Scientist: The target is a phage protein, possibly one domain of it: MIDNLLDGLKEGRIKAAEFGQGVDKAMKETLEGTNISAEQLQKWGQAVANGGKEGSAAMTEIAQALSEVDDETKRNELGVKLFGR

The starting minibinder is: SERIRSRFLGYLYAAAMVESGDPREARYIAREAFFRIAREQGASVPDEPVDRDLDEAAEDYRRHPVRDPFEQQILMLFALAAELDFLDDLAQ

Predicted starting complex, target first:
């Protein structure tokens, strides 16, 4: 249980940072029709990789942007791709 | 600061509740996770403020349980944001 929480924090941080290297075609297709651009997601990933206050702000902004996605199916799909859950 | 620590412990507790469903177990999980993270940074944090923050976190969760599956997913992002703020605060 403790290890699951700690591993979840570590994996979530790694997965979010991976978008800083580039957003793949499948993710770009999921983003279509949302107010989230691939460029913005990549900038957030770079900020998460940098850590600190910049990374913290990026995490908060991702969560806020996901909450604003009206299409529930797209929102859930983005959540799974970002957290693996 | 106390505000940053309190917010981080609040998110750790909520995440532990989503995983365990048991307030006593969730408190233990959140507490141990917090001290492991602090210890990895070379920080020594007194028990009393942490236990006070966990009491508050448990009360807050009881009033506003996180039951929606999407809210449970984004909870981890907020926990990560709070962790980064906590680590940054310790570095000062």
């Amino acid at each position: 249980m403790i290890d699951n929480l700690l591993d979840g924090l570590k994996e979530g941080r790694i997965k979010a940072a991976e978008f800083g290297q580039g957003v793949d075609k499948a993710m770009k297709e999921t983003l279509e029709g949302t107010n989230i651009s691939a460029e913005q997601l990549q900038k957030w990933g770079q900020a998460v990789a940098n850590g600190g206050k910049e990374g913290s702000a990026a995490m908060t902004e991702i969560a806020q942007a996901l909450s604003e996605v009206d299409d529930e199916t797209k929102r859930n799909e983005l959540g799974v791709k970002l957290f693996g859950r | 600061s106390e505000r940053i620590r309190s917010r981080f412990l609040g998110y750790l507790y909520a995440a532990a509740m989503v995983e365990s469903g048991d307030p006593r177990e969730a408190r233990y999980i959140a507490r141990e996770a917090f001290f492991r993270i602090a210890r990895e940074q070379g920080a020594s944090v007194p028990d009393e403020p942490v236990d006070r923050d966990l009491d508050e976190a448990a009360e807050d969760y009881r009033r506003h349980p996180v039951r929606d599956p999407f809210e449970q997913q984004i909870l981890m992002l907020f926990a990560l944001a709070a962790e980064l703020d906590f680590l940054d605060d310790l570095a000062q």

All structures and binding outcomes here are computed predictions, not measurements.

The first candidate changes binder tyrosine 28, which rests against target Ile2, to lysine. What happens?

Colleague: Predicted binding is unchanged. Lysine finds no steady partner, suggesting that the ring's contact is dispensable. The starting sequence remains the working design.

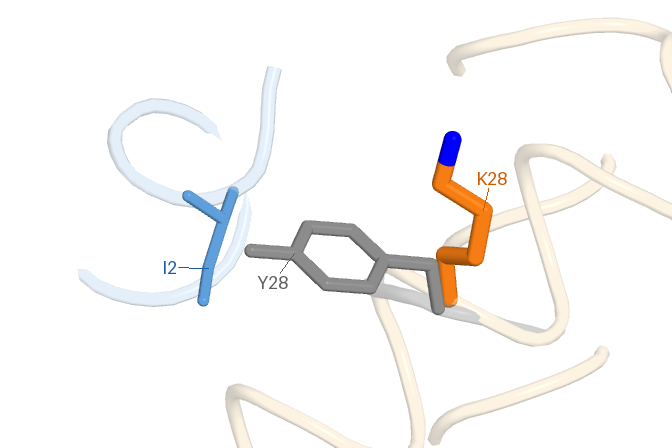
Tyrosine 28 to lysine near target Ile2, with the old side chain gray, the new one orange and the target blue. Only one of the repeated predictions is pictured each time, with dashes for its possible hydrogen bonds; only those that persist from model to model count as bonds in the text.

Scientist: And tyrosine 28 to phenylalanine, beside that same Ile2?

Colleague: It ranks about the same and is not kept. The ring still meets target Ile2, so the hydroxyl appears unimportant.

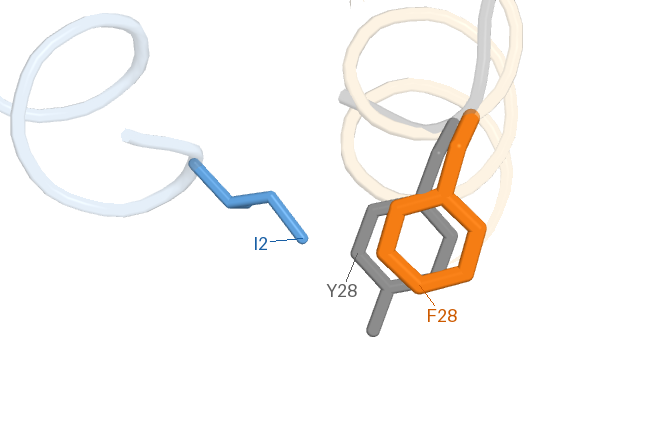
Tyrosine 28 to phenylalanine, with target Ile2.

Scientist: In binder helix 4, Leu84 touches target Arg13, Gly55 and Ser56. What about leucine 84 to proline?

Colleague: That is expected to hurt badly. The binder cannot be placed reliably on the target. Proline lacks the backbone hydrogen that a helix uses for bonding, so it probably distorts this one.

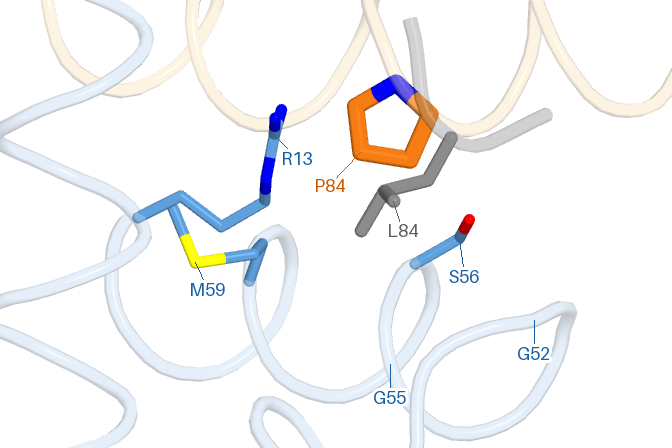
Leucine 84 to proline, with target Arg13, Gly55 and Ser56.

Scientist: Leu12, in binder helix 1, grazes target Leu5 and Leu9. How does leucine 12 to phenylalanine fare?

Colleague: It ranks far worse, again without a dependable model of the complex. The ring may be too bulky for the space.

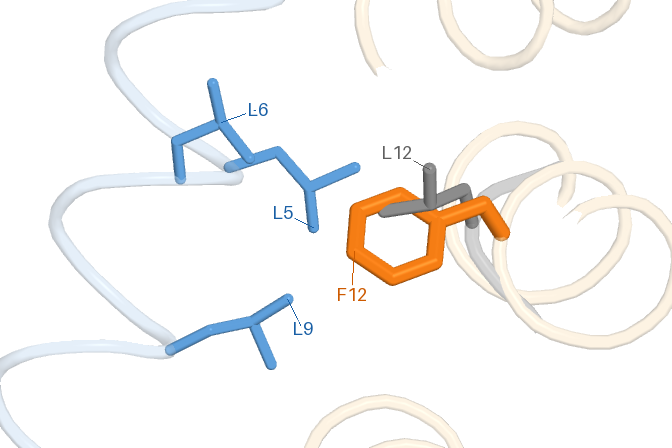
Leucine 12 to phenylalanine, with target Leu5, Leu6 and Leu9.

Scientist: What about leucine 77 to isoleucine in helix 4, where leucine meets target Ile62, Ala63 and Phe83?

Colleague: Predicted binding is improved, and this becomes the working design. Isoleucine trades target Ile62 for Met59, while binder Leu80 gains target Phe83. Branching nearer the backbone may suit the surrounding residues at this stage.

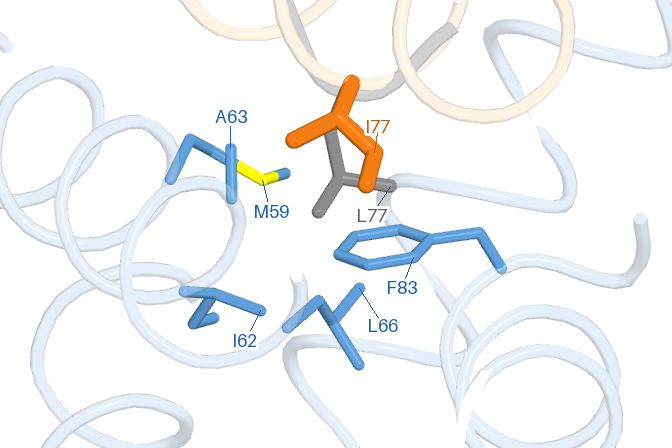
Leucine 77 to isoleucine, with target Met59, Ile62, Ala63 and Phe83.

Scientist: Phe70, on the same helix, lies against target Leu66, Ser67 and Arg75. What does phenylalanine 70 to proline do?

Colleague: It is predicted to weaken binding, so phenylalanine stays. Proline retains only target Arg75, and probably covers this surface less well than the aromatic ring.

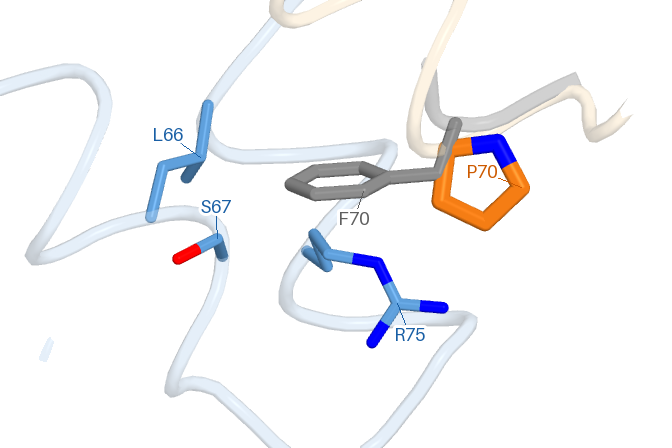
Phenylalanine 70 to proline, with target Leu66, Ser67 and Arg75.

Scientist: Nearby, binder Gln73 touches target Arg85 and hydrogen-bonds to its backbone. And glutamine 73 to isoleucine?

Colleague: That is expected to help, and it joins the working design. Isoleucine settles against target Gly79 and Val80, while binder Ile74 and Phe78 gain target Leu66 and Thr60, respectively. Covering this nonpolar patch seems worth more than the hydrogen bond.

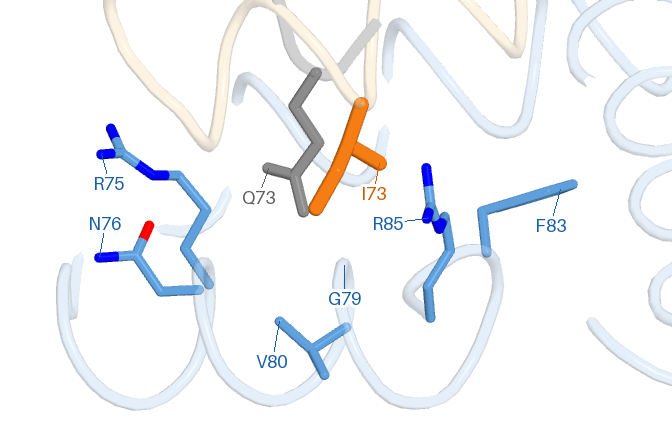
Glutamine 73 to isoleucine, with target Gly79, Val80 and Arg85.

Scientist: Binder Glu19, in helix 1, forms a salt bridge with target Arg85. What about glutamate 19 to methionine?

Colleague: The ranking holds steady, so glutamate stays. Methionine meets target Met1, Asn4 and Leu5, perhaps offsetting the lost charge pair.

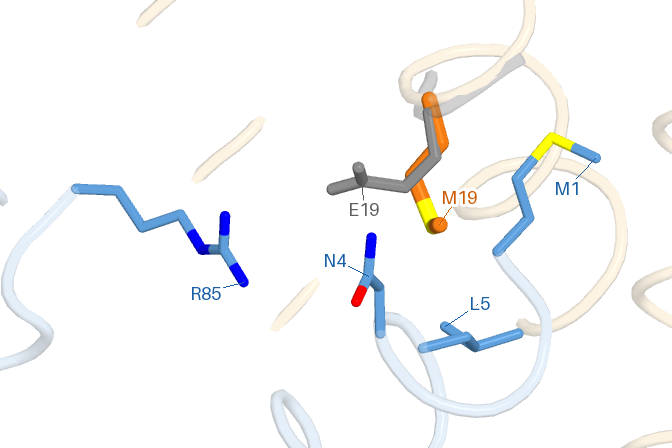
Glutamate 19 to methionine, with target Met1, Asn4, Leu5 and Arg85.

Scientist: And alanine 79 to glycine, where helix 4 just brushes target Leu9?

Colleague: Predicted binding is sharply reduced. Glycine makes no lasting contact, and binder Ile74 and Leu80 lose target Leu66 and Arg13, though other contacts appear. Glycine's flexibility may destabilize the helix.

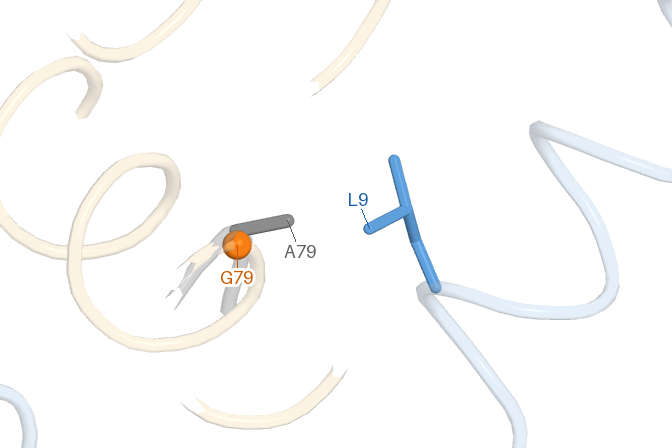
Alanine 79 to glycine, with target Leu9.

Scientist: In binder helix 2, Ala33 touches target Leu6. How does alanine 33 to methionine rank?

Colleague: About level with the working design, which stands. Methionine adds target Leu5, but binder Arg36 loses target Leu6, so gains and losses may cancel.

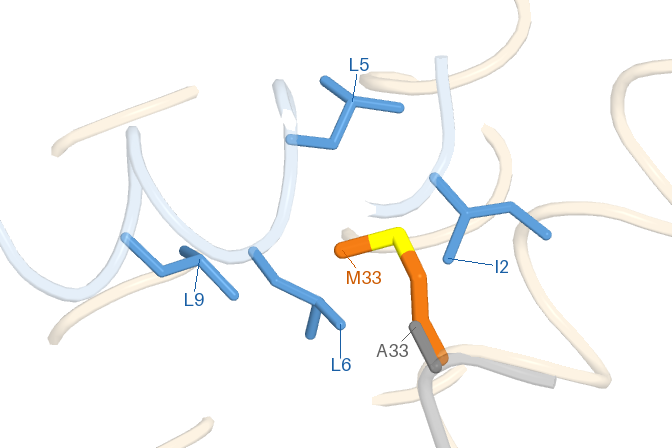
Alanine 33 to methionine, with target Leu5 and Leu6.

Scientist: What about glutamate 83 to asparagine, at a helix 4 position that skims target Leu9?

Colleague: Predicted binding is unchanged, and the edit is left out. Asparagine's contact is just as faint, suggesting that neither side chain contributes much.

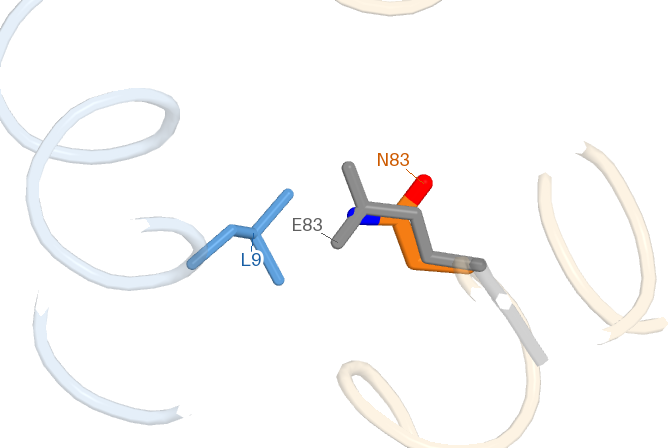
Glutamate 83 to asparagine, with target Leu9.

Scientist: Binder Ile29, in helix 2, sits against target Met1, Ile2 and Leu5. And isoleucine 29 to valine?

Colleague: It is expected neither to help nor to hurt, so isoleucine stays. Valine reaches the same residues, apparently without needing the extra carbon.

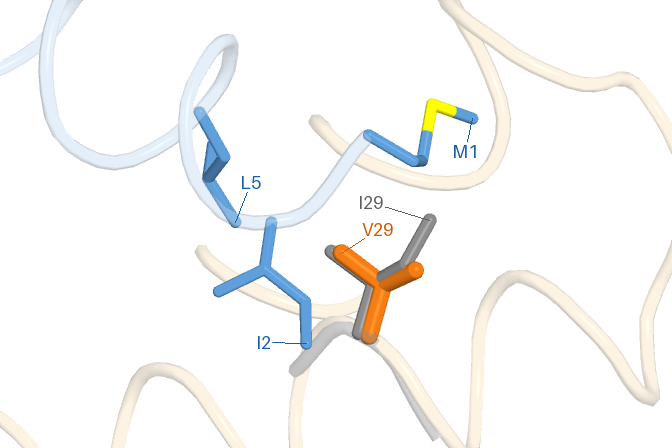
Isoleucine 29 to valine, with target Met1, Ile2 and Leu5.

Scientist: Binder Ile73 now covers target Gly79 and Val80. What does isoleucine 73 to alanine do?

Colleague: It is predicted to impair binding severely. Alanine loses that patch and only grazes target Arg85. This suggests that the earlier gain comes from isoleucine's nonpolar bulk, rather than simply from removing glutamine.

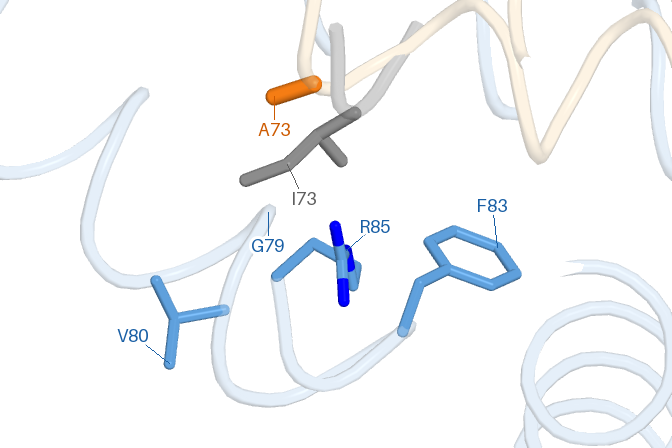
Isoleucine 73 to alanine, with target Gly79, Val80 and Arg85.

Scientist: Binder Phe70 currently touches target Leu66, Ser67, Arg75 and Asn76. What about phenylalanine 70 to tyrosine?

Colleague: That candidate ranks far worse. Tyrosine keeps target Arg75 and hydrogen-bonds to the backbone of Leu66 and Ser67, but the ring's other packing is lost. The new bonds may not repay that loss and the cost of stripping water from the hydroxyl.

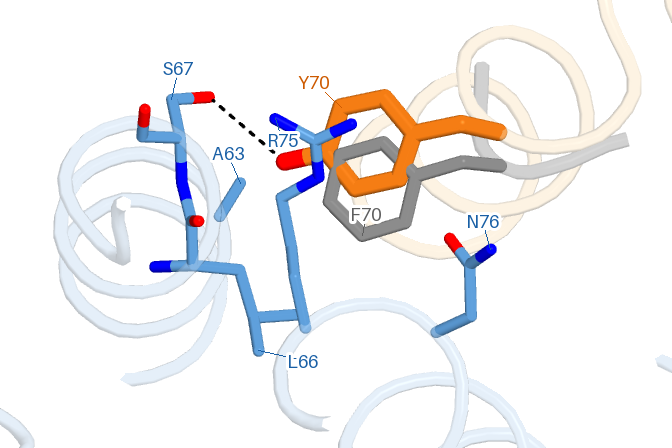
Phenylalanine 70 to tyrosine, with target Leu66, Ser67, Arg75 and Asn76.

Scientist: Leu80, in binder helix 4, nestles among target Leu9, Gly12, Arg13, Met59 and Phe83. And leucine 80 to tyrosine?

Colleague: Predicted binding is greatly reduced. Of those partners, tyrosine retains only Leu9 and Met59. Its long, polar-tipped ring probably fits the pocket poorly.

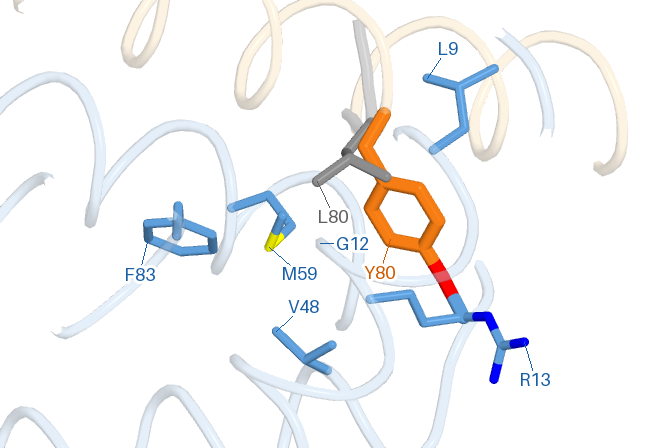
Leucine 80 to tyrosine, with target Leu9, Gly12, Arg13, Met59 and Phe83.

Scientist: One turn away, binder Met76 lightly contacts target Gly8 and Leu9. How does methionine 76 to aspartate fare?

Colleague: It is expected to hurt a great deal, even though aspartate forms a salt bridge with target Arg85. A charge beside nonpolar surface is probably costly, and aspartate also supports helices poorly.

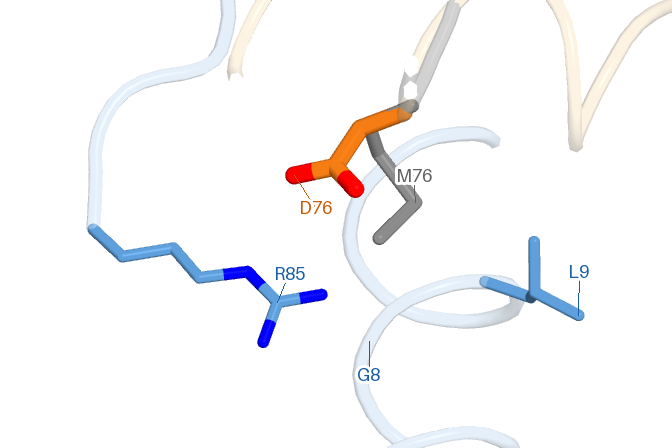
Methionine 76 to aspartate, with target Gly8, Leu9 and Arg85.

Scientist: What about leucine 80 to isoleucine, in that pocket of target Leu9, Gly12, Arg13, Met59 and Phe83?

Colleague: It is predicted to strengthen binding and enters the working design. Isoleucine keeps all those partners except Phe83, so the contacts alone do not explain the gain. Its shape may simply fit more comfortably.

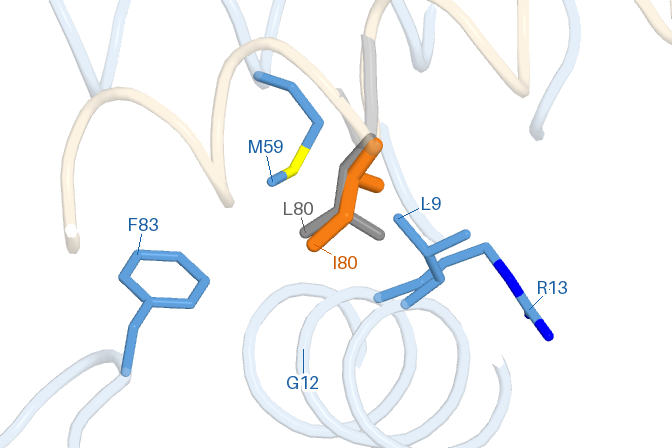
Leucine 80 to isoleucine, with target Leu9, Gly12, Arg13, Met59 and Phe83.

Scientist: Binder Ile77 touches target Met59, Ala63 and Phe83. What happens on returning isoleucine 77 to leucine?

Colleague: Predicted binding is essentially unchanged, so isoleucine stays. Leucine now reaches the same residues, and binder Asp85 gains a salt bridge with target Lys53. Isoleucine's earlier advantage may depend on its neighbours at 73 and 80, which have both changed.

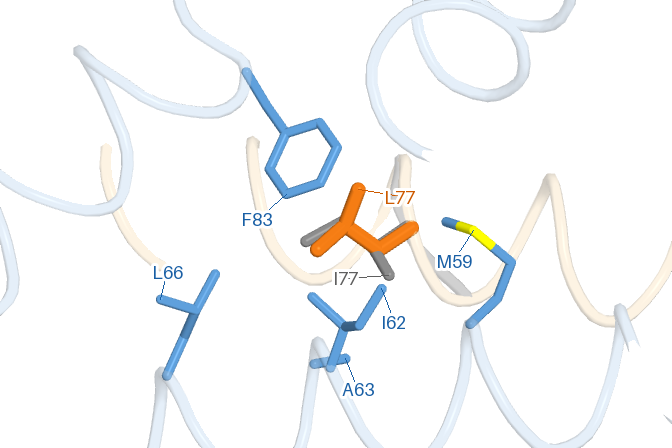
Isoleucine 77 to leucine, with target Met59, Ala63 and Phe83.

Scientist: And glutamate 32 to isoleucine, where helix 2 meets target Ile2?

Colleague: It ranks about the same and is not adopted. Isoleucine holds that contact while binder Tyr28 loses its own, so extra nonpolar character here seems to add little.

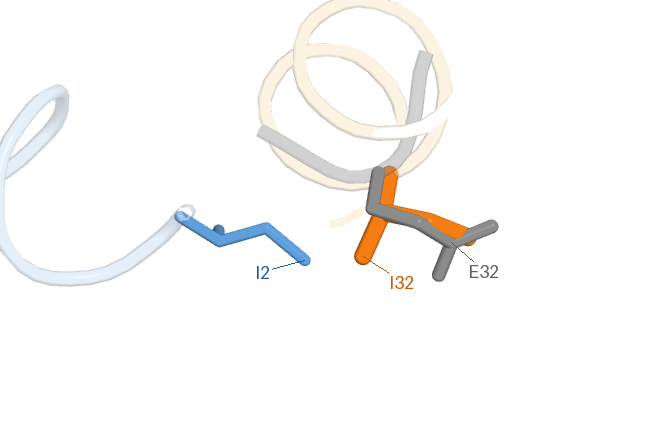
Glutamate 32 to isoleucine, with target Ile2.

Scientist: Which design is best overall?

Colleague: The one combining glutamine 73 to isoleucine, leucine 77 to isoleucine and leucine 80 to isoleucine. It ranks far better than the start, and its interface is predicted with confidence. Its sequence is: SERIRSRFLGYLYAAAMVESGDPREARYIAREAFFRIAREQGASVPDEPVDRDLDEAAEDYRRHPVRDPFEQIILMIFAIAAELDFLDDLAQ

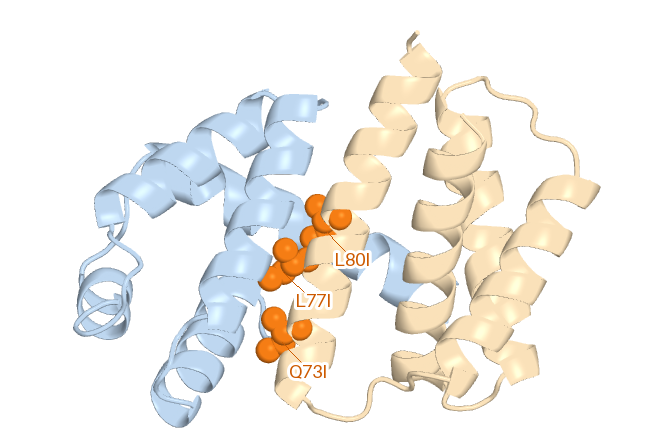
The final complex, with the target pale blue, the binder pale orange and the side chains that differ from the start as orange spheres.

Scientist: What does this target want from a binder?

Colleague: The predictions favor an intact helix 4 with a closely fitting nonpolar face. That means phenylalanine at 70, isoleucine at 73 over target Gly79 and Val80, and isoleucine at 80 between target Leu9 and Met59. With those in place, isoleucine or leucine serves at 77. Binder Ala81 and Asp85 hydrogen-bond to target Ser56, and binder Arg36 pairs with target Asp3, though no candidate edits those positions. Helix 2 covers target Ile2, Leu5 and Leu6, and tolerates the edits at 28, 29, 32 and 33 without gain.

The predictions disfavor proline at 70 or 84, glycine at 79, alanine at 73, aspartate at 76, phenylalanine at 12 and tyrosine at 70 or 80. On this surface, they favor nonpolar fit over an added hydrogen bond or salt bridge.